The target is a DUF1284 domain-containing protein from Candidatus Bathyarchaeota archaeon.

Target sequence: MATLKLTNARRARLKAEVSSLRLRGHHLICLNFLKEAFGPRFTELLEDMRKRALSGEEIEVIEGPDEICYACPFFRAGRCLYEEEVADMDRSALEILGLRVGDKVLMEHVRAVLRQKPEELRDFCSDCEFLSTCQPEVEKFLGT

Starting antibody Fv, each chain numbered sequentially from its first residue: VH: QVQLVQSGAEVKKPGASVKVSCKASGYTSTPPYLSWVRQAPGQGLEWMGVIYRRGRTKYAQKLQGRVTMTTDTSTSTAYMELRSLRSDDTAVYYCARILYNSNHVWGQGTTVTVSS VL: DIQMTQSPSSLSASVGDRVTITCRASEDIYGALSWYQQKPGKAPKLLIYAADLLQTGVPSRFSGSGSGTDFTLTISSLQPEDFATYYCQQFNNLTTFGQGTKLEIK

Predicted starting complex, target first:
Amino acid sequence: MATLKLTNARRARLKAEVSSLRLRGHHLICLNFLKEAFGPRFTELLEDMRKRALSGEEIEVIEGPDEICYACPFFRAGRCLYEEEVADMDRSALEILGLRVGDKVLMEHVRAVLRQKPEELRDFCSDCEFLSTCQPEVEKFLGT
Amino acid sequence: QVQLVQSGAEVKKPGASVKVSCKASGYTSTPPYLSWVRQAPGQGLEWMGVIYRRGRTKYAQKLQGRVTMTTDTSTSTAYMELRSLRSDDTAVYYCARILYNSNHVWGQGTTVTVSS
Amino acid sequence: DIQMTQSPSSLSASVGDRVTITCRASEDIYGALSWYQQKPGKAPKLLIYAADLLQTGVPSRFSGSGSGTDFTLTISSLQPEDFATYYCQQFNNLTTFGQGTKLEIK
């Protein structure tokens, strides 16, 4: 009897097909605007996840690290080195969006809320390490 | 460039309170978060606490009950109040953004002297 | 609170020397550690963040290493402007500073 073998490409496809999109609070906002970071592999992940979200995939709001975190260079020994601060960013993001952990949401609804709250969006982004990268995208999104 | 500008030096007696201000410039709105750090003469740095976005605070255990941190969004100003002052509260008090990777900014410091 | 212990408390060295300063955490902080330089009358300056990442504009003679509970700041070839006090800072849970290491140039 032959043992079933999966190629790396088939395993990656199966993972993508069965995984729901699960995002922590601040990634609901930042995924829209951070077009590149930490080199091409991480940038490709952001692009893929953004494409899934914008295509209408349902997003589950989660607490703690998500798939983007697992690929981040600051994710070490099973945790984010900045988790305390990032968790506070998550809380702030969810307050802006009117969401809670466990909620299901479409990215189009997130974007609609953000368009109605331009000053809250700018304030949320103002202290980010990636501000110079994100700010042009935020202003384009807001029409300014 | 973000700048943090603090209020001027203070001289206080034991038992009094002090309130130090920290005004952020270069922002379009309220500061997202701010830590307070003090340094007694000839001593090391001591973290006092942080005020996060929308007013949530966390304080060093040693100072719990004596310190209050607030913000005023209309003026982009944060405040740190230390009550029941003792002579060992004499220090330079800094406001600072020191929680994330490379976006560290420090205020110029405020000298508070507590003496009889 | 997480205790941070620096060694040594003070150190004298000559220009050109290799200097190491250590910092030990009372519990696992993984890599959530920063290193600062402070000169008299000035606010602290960030040197190293996330244990081993060099801040922009900091000379390459500075480096950081370690994970878990034991961390090291290294100055590969000491310069006259490196006379200062050095602090580690954990940010794994809230934050705390080490007590400082005063580096004196002979």

Every structure and every binding outcome described here is computed; none has been measured in a laboratory.

## Trial 1: heavy-chain N101S

The first mutation shortens a residue in the third heavy-chain loop, CDR-H3. In the starting design, heavy-chain N101 packs against the target's Y82 and hydrogen-bonds to the target's E129. Serine is smaller but still polar.

Predicted affinity is essentially unchanged, so the starting design remains the running best. S101 keeps the hydrogen bond to E129 and loses the packing on Y82. The likely reason for the tie is that a small polar side chain is enough to preserve the polar contact.

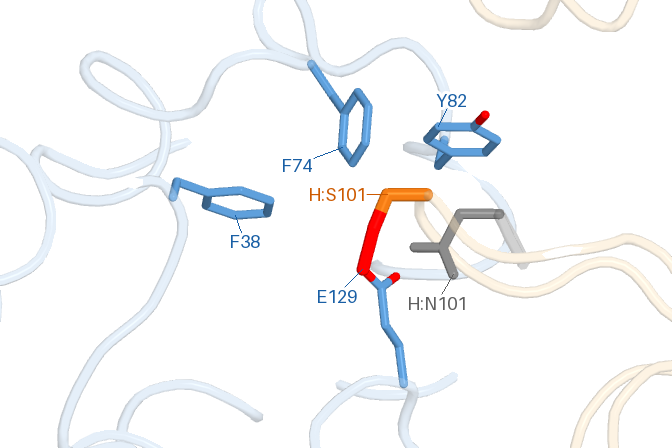
Heavy-chain N101S near the target's F38, F74, Y82 and E129, with the old side chain in gray, the new one in orange and the target's residues in blue. Only one of the repeated predictions is pictured each time, with dashes for its possible hydrogen bonds; only those that persist from model to model count as bonds in the text.

## Trial 2: light-chain G31S

Light-chain G31 sits in CDR-L1, where it makes only slight contact with the target's L81. Glycine has no side chain; serine adds a small polar one.

The variant ranks worse, and G31 stays in the running best. Its pose is not predicted clearly enough to read new contacts, so the interface does not explain the drop. One possibility is that the loop needs the flexibility or the small size of glycine here.

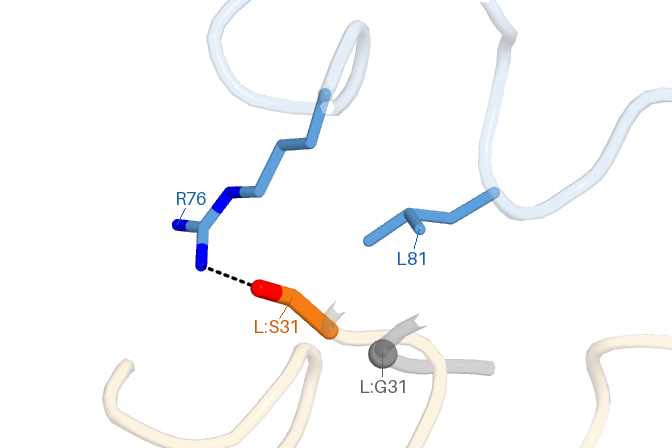
Light-chain G31S, with the target's R76 and L81.

## Trial 3: heavy-chain R97K, light-chain G31S and light-chain F91Y

Three mutations arrive together. Heavy-chain R97, in CDR-H3, packs on the target's D127 and forms a salt bridge with it; lysine would keep the positive charge. Light-chain G31 again becomes serine. Light-chain F91, in CDR-L3, packs on the target's L81 and Y82, and tyrosine would add a hydroxyl to that aromatic ring.

By the model, this combination is far less likely to bind, and none of it is carried forward. No reliable set of new contacts is available for any of the three positions. G31S is already unfavorable alone, and the larger drop here suggests that at least one of the other changes adds a cost. The trial cannot say which.

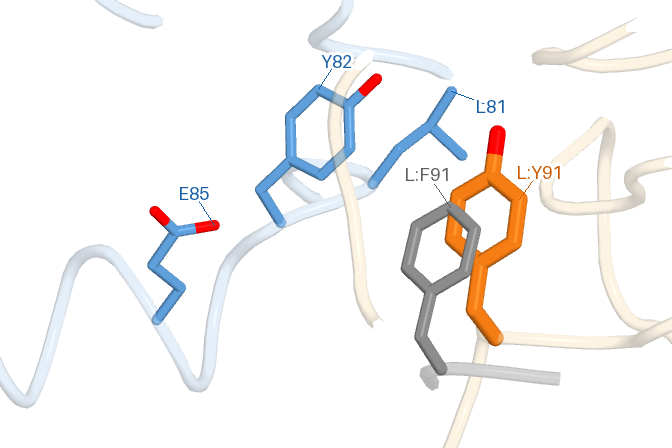
Light-chain F91Y, with the target's L81, Y82 and E85.

## Trial 4: heavy-chain R54M

Heavy-chain R54 lies in CDR-H2 and forms a salt bridge with the target's E95. Methionine is also long and flexible, but it carries no charge.

The score hardly moves, and R54 stays. M54 makes only light contact with the target's S92 and E95, so the salt bridge is gone without a visible penalty. This suggests that the R54–E95 pair contributes little in this version of the design, perhaps because charged groups give up contact with water when they pair.

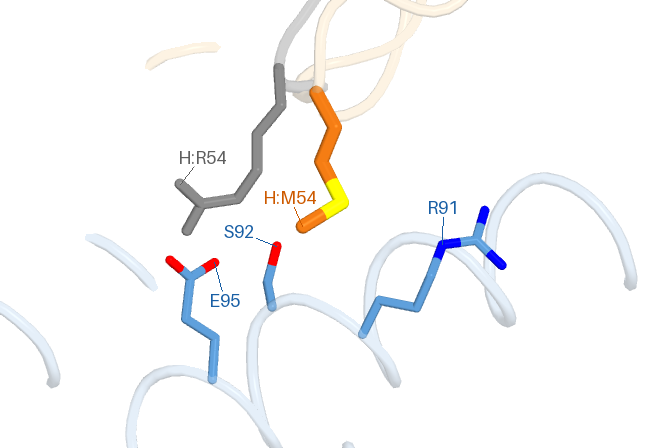
Heavy-chain R54M, with the old binder laid onto the new pose and the target's R91, S92 and E95 shown.

## Trial 5: light-chain A50W

Light-chain A50, in CDR-L2, uses its backbone to hydrogen-bond to the target's R76. The mutation replaces one of the smallest side chains with the largest.

The variant is far inferior by the score, and alanine is retained. The new pose is too uncertain to show what tryptophan touches. Size is the plainest candidate: a bulky ring system may not fit where a methyl group sat, and could disturb the backbone contact beside it.

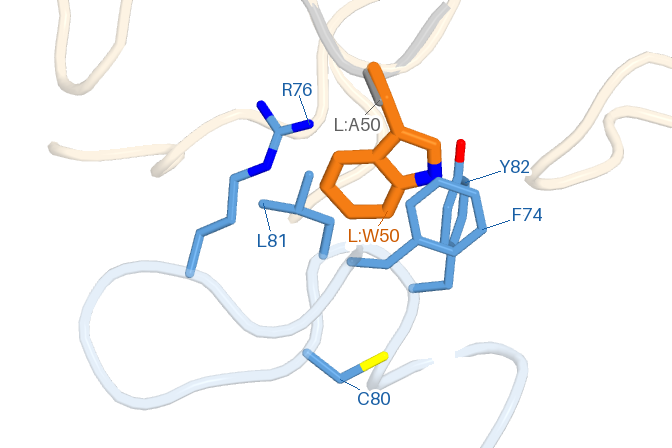
Light-chain A50W, laid onto the earlier design's pose, with the target's F74, R76, C80, L81 and Y82.

## Trial 6: heavy-chain S29N, heavy-chain R53L and light-chain G31S

Heavy-chain S29, in CDR-H1, packs on the target's D123. Heavy-chain R53, in CDR-H2, packs on the target's F124, and its side chain hydrogen-bonds to the backbone of D123 and F124. Leucine cannot make those hydrogen bonds through its side chain. Light-chain G31S appears once more.

Predicted affinity decreases, and the running best does not change. None of the altered positions has a dependable new pose. Because G31S alone already ranks worse, this result does not establish whether S29N or R53L helps, hurts or does nothing.

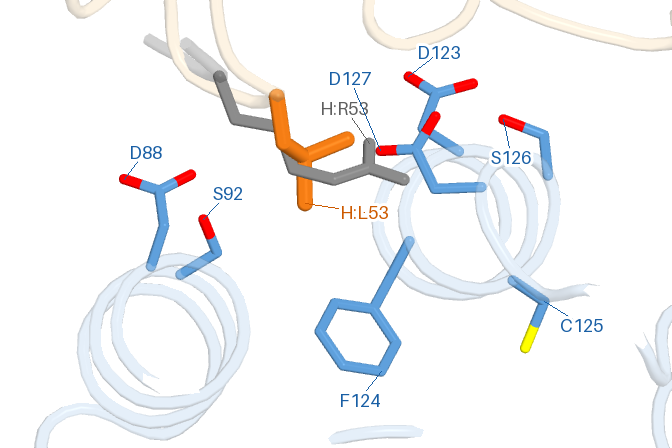
Heavy-chain R53L, with the target's D88, S92, D123, F124, C125, S126 and D127.

## Trial 7: heavy-chain Y100R

Heavy-chain Y100 is in CDR-H3. It packs on the target's E85 and M89, and its side chain hydrogen-bonds to the backbone of E85. Arginine exchanges the aromatic ring for a long, positively charged chain.

Predicted affinity rises, and Y100R joins the running best. R100 packs on the target's Y82 and E85, makes a backbone hydrogen bond to E85 and forms a salt bridge with E129. The gain plausibly comes from placing a positive charge among acidic target residues.

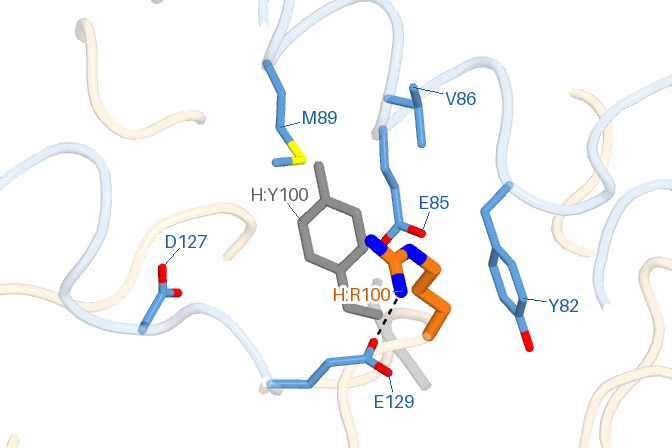
Heavy-chain Y100R, with the target's Y82, E85, V86, M89, D127 and E129.

## Trial 8: heavy-chain N101K

This mutation returns to heavy-chain N101, next to the new R100. In the running best, N101 now packs on the target's E129. Lysine is longer and positively charged.

The variant ranks better and becomes the running best. K101 packs on the target's F74, Y82 and E129, and forms a salt bridge with E129. Lysine probably helps by combining reach with charge: its carbon chain can lie against aromatic residues while its charged end suits the nearby acid. Serine, tried here earlier, offers neither.

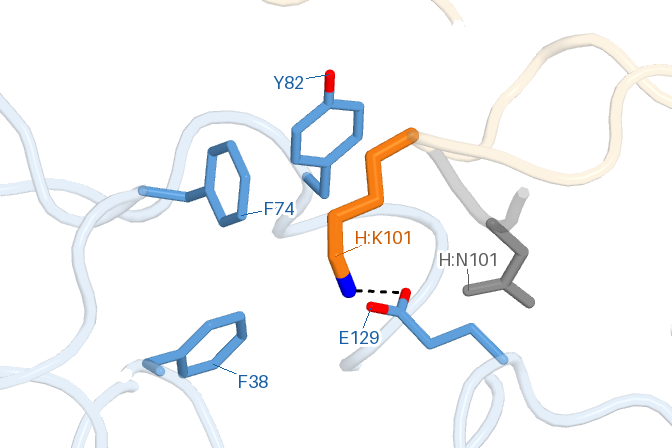
Heavy-chain N101K, with the old binder laid onto the new pose and the target's F38, F74, Y82 and E129 shown.

## Trial 9: light-chain L53I

Light-chain L53, in CDR-L2, packs on the target's F74. Isoleucine has the same number of carbons, branched differently.

By the score, the two are level, so leucine stays. I53 also packs on F74. The likely explanation is simple: both are greasy side chains of similar size, and F74 accepts either.

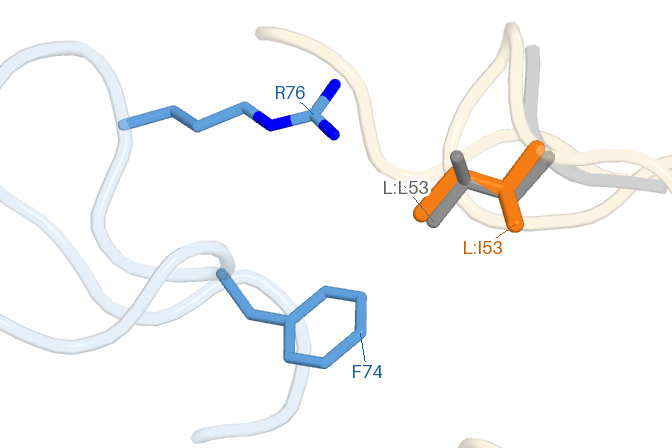
Light-chain L53I, with the target's F74 and R76.

## Trial 10: heavy-chain T30E, heavy-chain S102E and light-chain G31P

Heavy-chain T30, in CDR-H1, has no steady contact with the target. Heavy-chain S102, in CDR-H3, only grazes the target's E129. Both become glutamate. Light-chain G31, lightly touching L81, becomes proline, a rigid residue.

The triple variant is far inferior by the score and is set aside. Its contacts cannot be read with confidence. Two added negative charges facing an acidic part of the target would be expected to repel it, but the proline may also contribute, and the trial does not separate them.

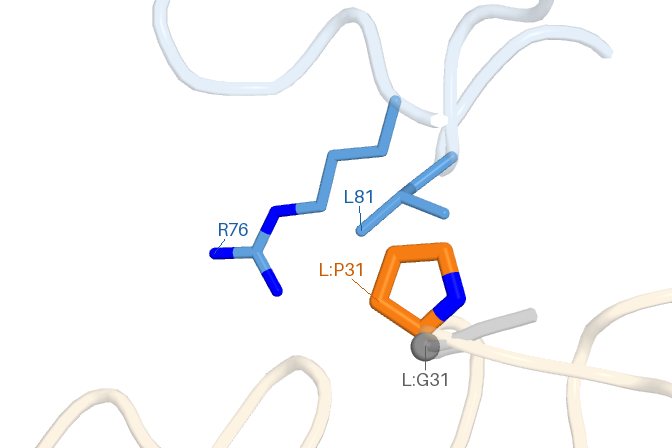
Light-chain G31P, laid onto the earlier design's pose, with the target's R76 and L81.

## Trial 11: heavy-chain K58I

Heavy-chain K58, in CDR-H2, forms a salt bridge with the target's E84. Isoleucine removes the charge and leaves a shorter, greasy side chain.

Predicted affinity falls sharply, and K58 remains. I58 has no lasting contact with the target, and heavy-chain R54 also loses its packing on the target's S92. As this is a single mutation, the drop belongs to K58I. Losing the positive partner of E84 is the likely cause.

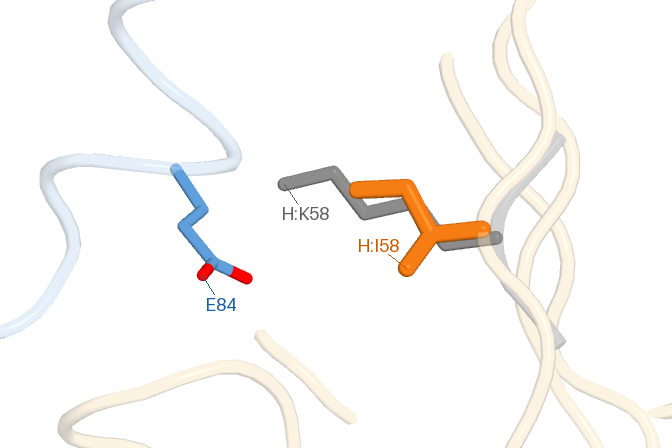
Heavy-chain K58I, with the target's E84.

## Trial 12: heavy-chain P31K

Heavy-chain P31, in CDR-H1, has no steady contact with the target. Lysine replaces a rigid, uncharged residue with a flexible, positive one.

The mutant is more likely to bind, by the model, and becomes the running best. K31 itself makes only a light contact with the target's D123. Larger changes appear nearby: heavy-chain Y27 packs on the target's S126 and L131, and the backbone of heavy-chain S29 hydrogen-bonds to S126. Heavy-chain R54 loses its packing on S92. A positive charge near D123 may help, though much of the benefit could be indirect, through the resettled loop.

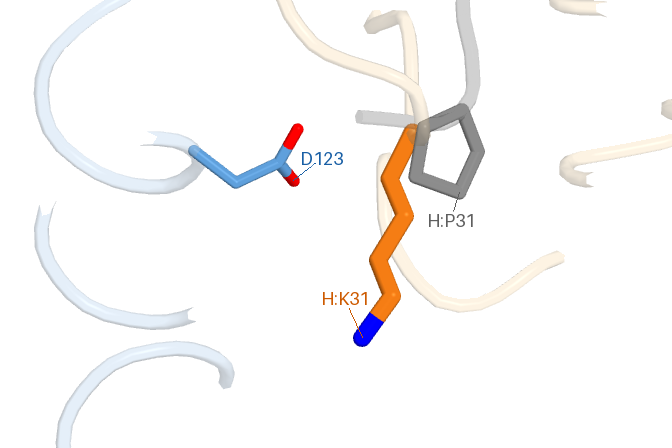
Heavy-chain P31K, with the target's D123.

## Trial 13: heavy-chain R53Y, heavy-chain R54N and heavy-chain L99I

In the running best, heavy-chain R53 forms salt bridges with the target's E85, D88 and D127, packs on D88 and makes a backbone hydrogen bond to it. Heavy-chain R54 forms a salt bridge with E95 while packing against R91, a like charge. Heavy-chain L99, in CDR-H3, lightly touches E85.

The combination ranks far worse and is not kept. Y53 does find new partners, packing on the target's S92, D123 and F124, with side-chain hydrogen bonds to the backbone of E120 and F124. N54 and I99 make only light contacts. Heavy-chain Y52 also loses its hydrogen bond to E84. The removal of two positive charges from an acidic surface is a reasonable explanation, but the three mutations cannot be judged separately.

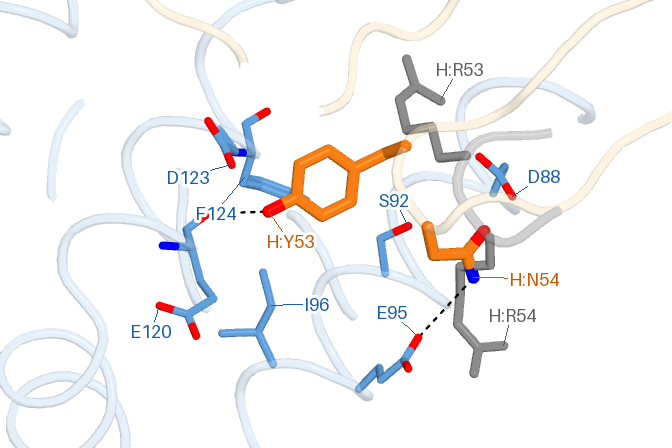
Heavy-chain R53Y and R54N, with the target's D88, S92, E95, I96, E120, D123, F124 and D127's neighbor-side residues of the close-up.

## Trial 14: heavy-chain L99K

Here heavy-chain L99, still only brushing the target's E85, becomes lysine on its own.

The variant ranks worse, despite an attractive list of local contacts. K99 packs on E85, forms salt bridges with E85 and D127, and hydrogen-bonds through its side chain to the backbone of D127. Meanwhile, heavy-chain R53 loses its salt bridges with E85 and D88. The new lysine probably competes for acids that are already paired, so the running best keeps L99.

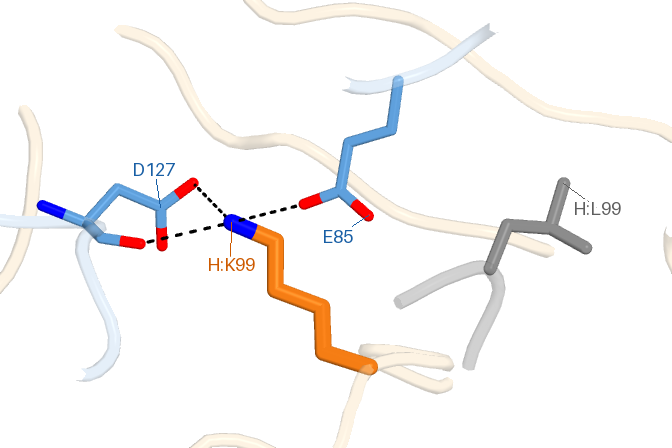
Heavy-chain L99K, with the old binder laid onto the new pose and the target's E85 and D127 shown.

## Trial 15: heavy-chain L99H, heavy-chain R100Y and light-chain L53V

Heavy-chain L99, with its slight contact to E85, becomes histidine. Heavy-chain R100, which now forms a salt bridge with the target's D127 and hydrogen-bonds to its backbone, returns to tyrosine. Light-chain L53, packed on F74, becomes the smaller valine.

Predicted affinity increases, and all three mutations enter the running best. Y100 hydrogen-bonds to D127 and packs on it. H99 lightly touches the target's Y82 and E85, while V53 has only slight contact with F74 and R76. Heavy-chain R53 gains a side-chain hydrogen bond to the backbone of E85, and heavy-chain R97 packs on D127. Tyrosine may suit this rearranged loop because it offers both an aromatic ring and a polar group, but the gain cannot be assigned to any one mutation.

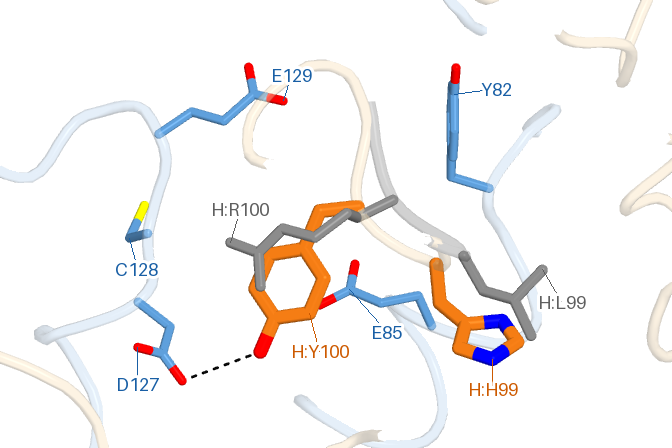
Heavy-chain R100Y and L99H, with the target's Y82, E85, D127, C128 and E129.

## The overall best and its lessons

The design from trial 15 is the overall best, ranking far better than the start. It differs by heavy-chain P31K, L99H and N101K, and light-chain L53V; heavy-chain position 100 is tyrosine again.

Final antibody Fv: VH: QVQLVQSGAEVKKPGASVKVSCKASGYTSTKPYLSWVRQAPGQGLEWMGVIYRRGRTKYAQKLQGRVTMTTDTSTSTAYMELRSLRSDDTAVYYCARIHYKSNHVWGQGTTVTVSS VL: DIQMTQSPSSLSASVGDRVTITCRASEDIYGALSWYQQKPGKAPKLLIYAADVLQTGVPSRFSGSGSGTDFTLTISSLQPEDFATYYCQQFNNLTTFGQGTKLEIK

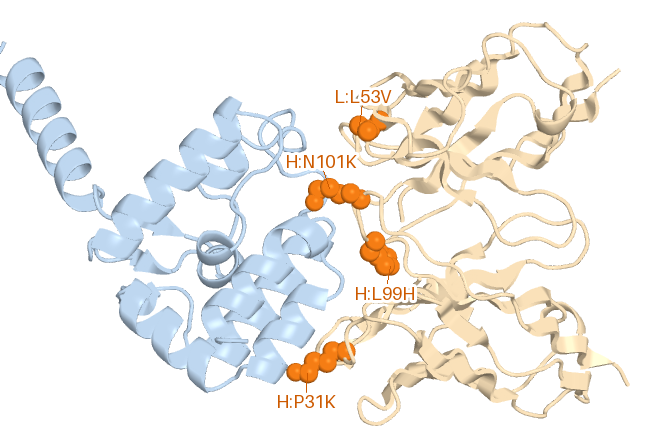
The whole final complex, with the target in pale blue, the binder in pale orange and the side chains that differ from the start as orange spheres.

The predictions favor a binder that brings well-placed positive charge to this target's acidic surface. Heavy-chain K58 has the clearest support: losing its charge opposite E84 is costly. Lysine at heavy-chain 101 also helps, and in the final model it packs on F74 and Y82. Lysine at 31 helps too, perhaps indirectly. R53 pairs with E85 and D88 and looks worth keeping, although it was changed only alongside other residues. R54 is less certain, since methionine matched it in the starting design.

More charge is not always better. Lysine at heavy-chain 99 ranks worse, apparently by disturbing existing pairs. At position 100, arginine beats tyrosine early, yet tyrosine returns within a winning combination, so the best choice seems to depend on its neighbors.

On the light-chain, the predictions favor a small residue at 50 and glycine at 31. A greasy residue suits position 53 beside F74, with little to separate leucine from isoleucine. F91 packs on L81 and Y82, but its replacement was never tested alone. Avoid bulk at light-chain 50, and be wary of adding negative charge near the target's acids, a caution that rests on a combined trial.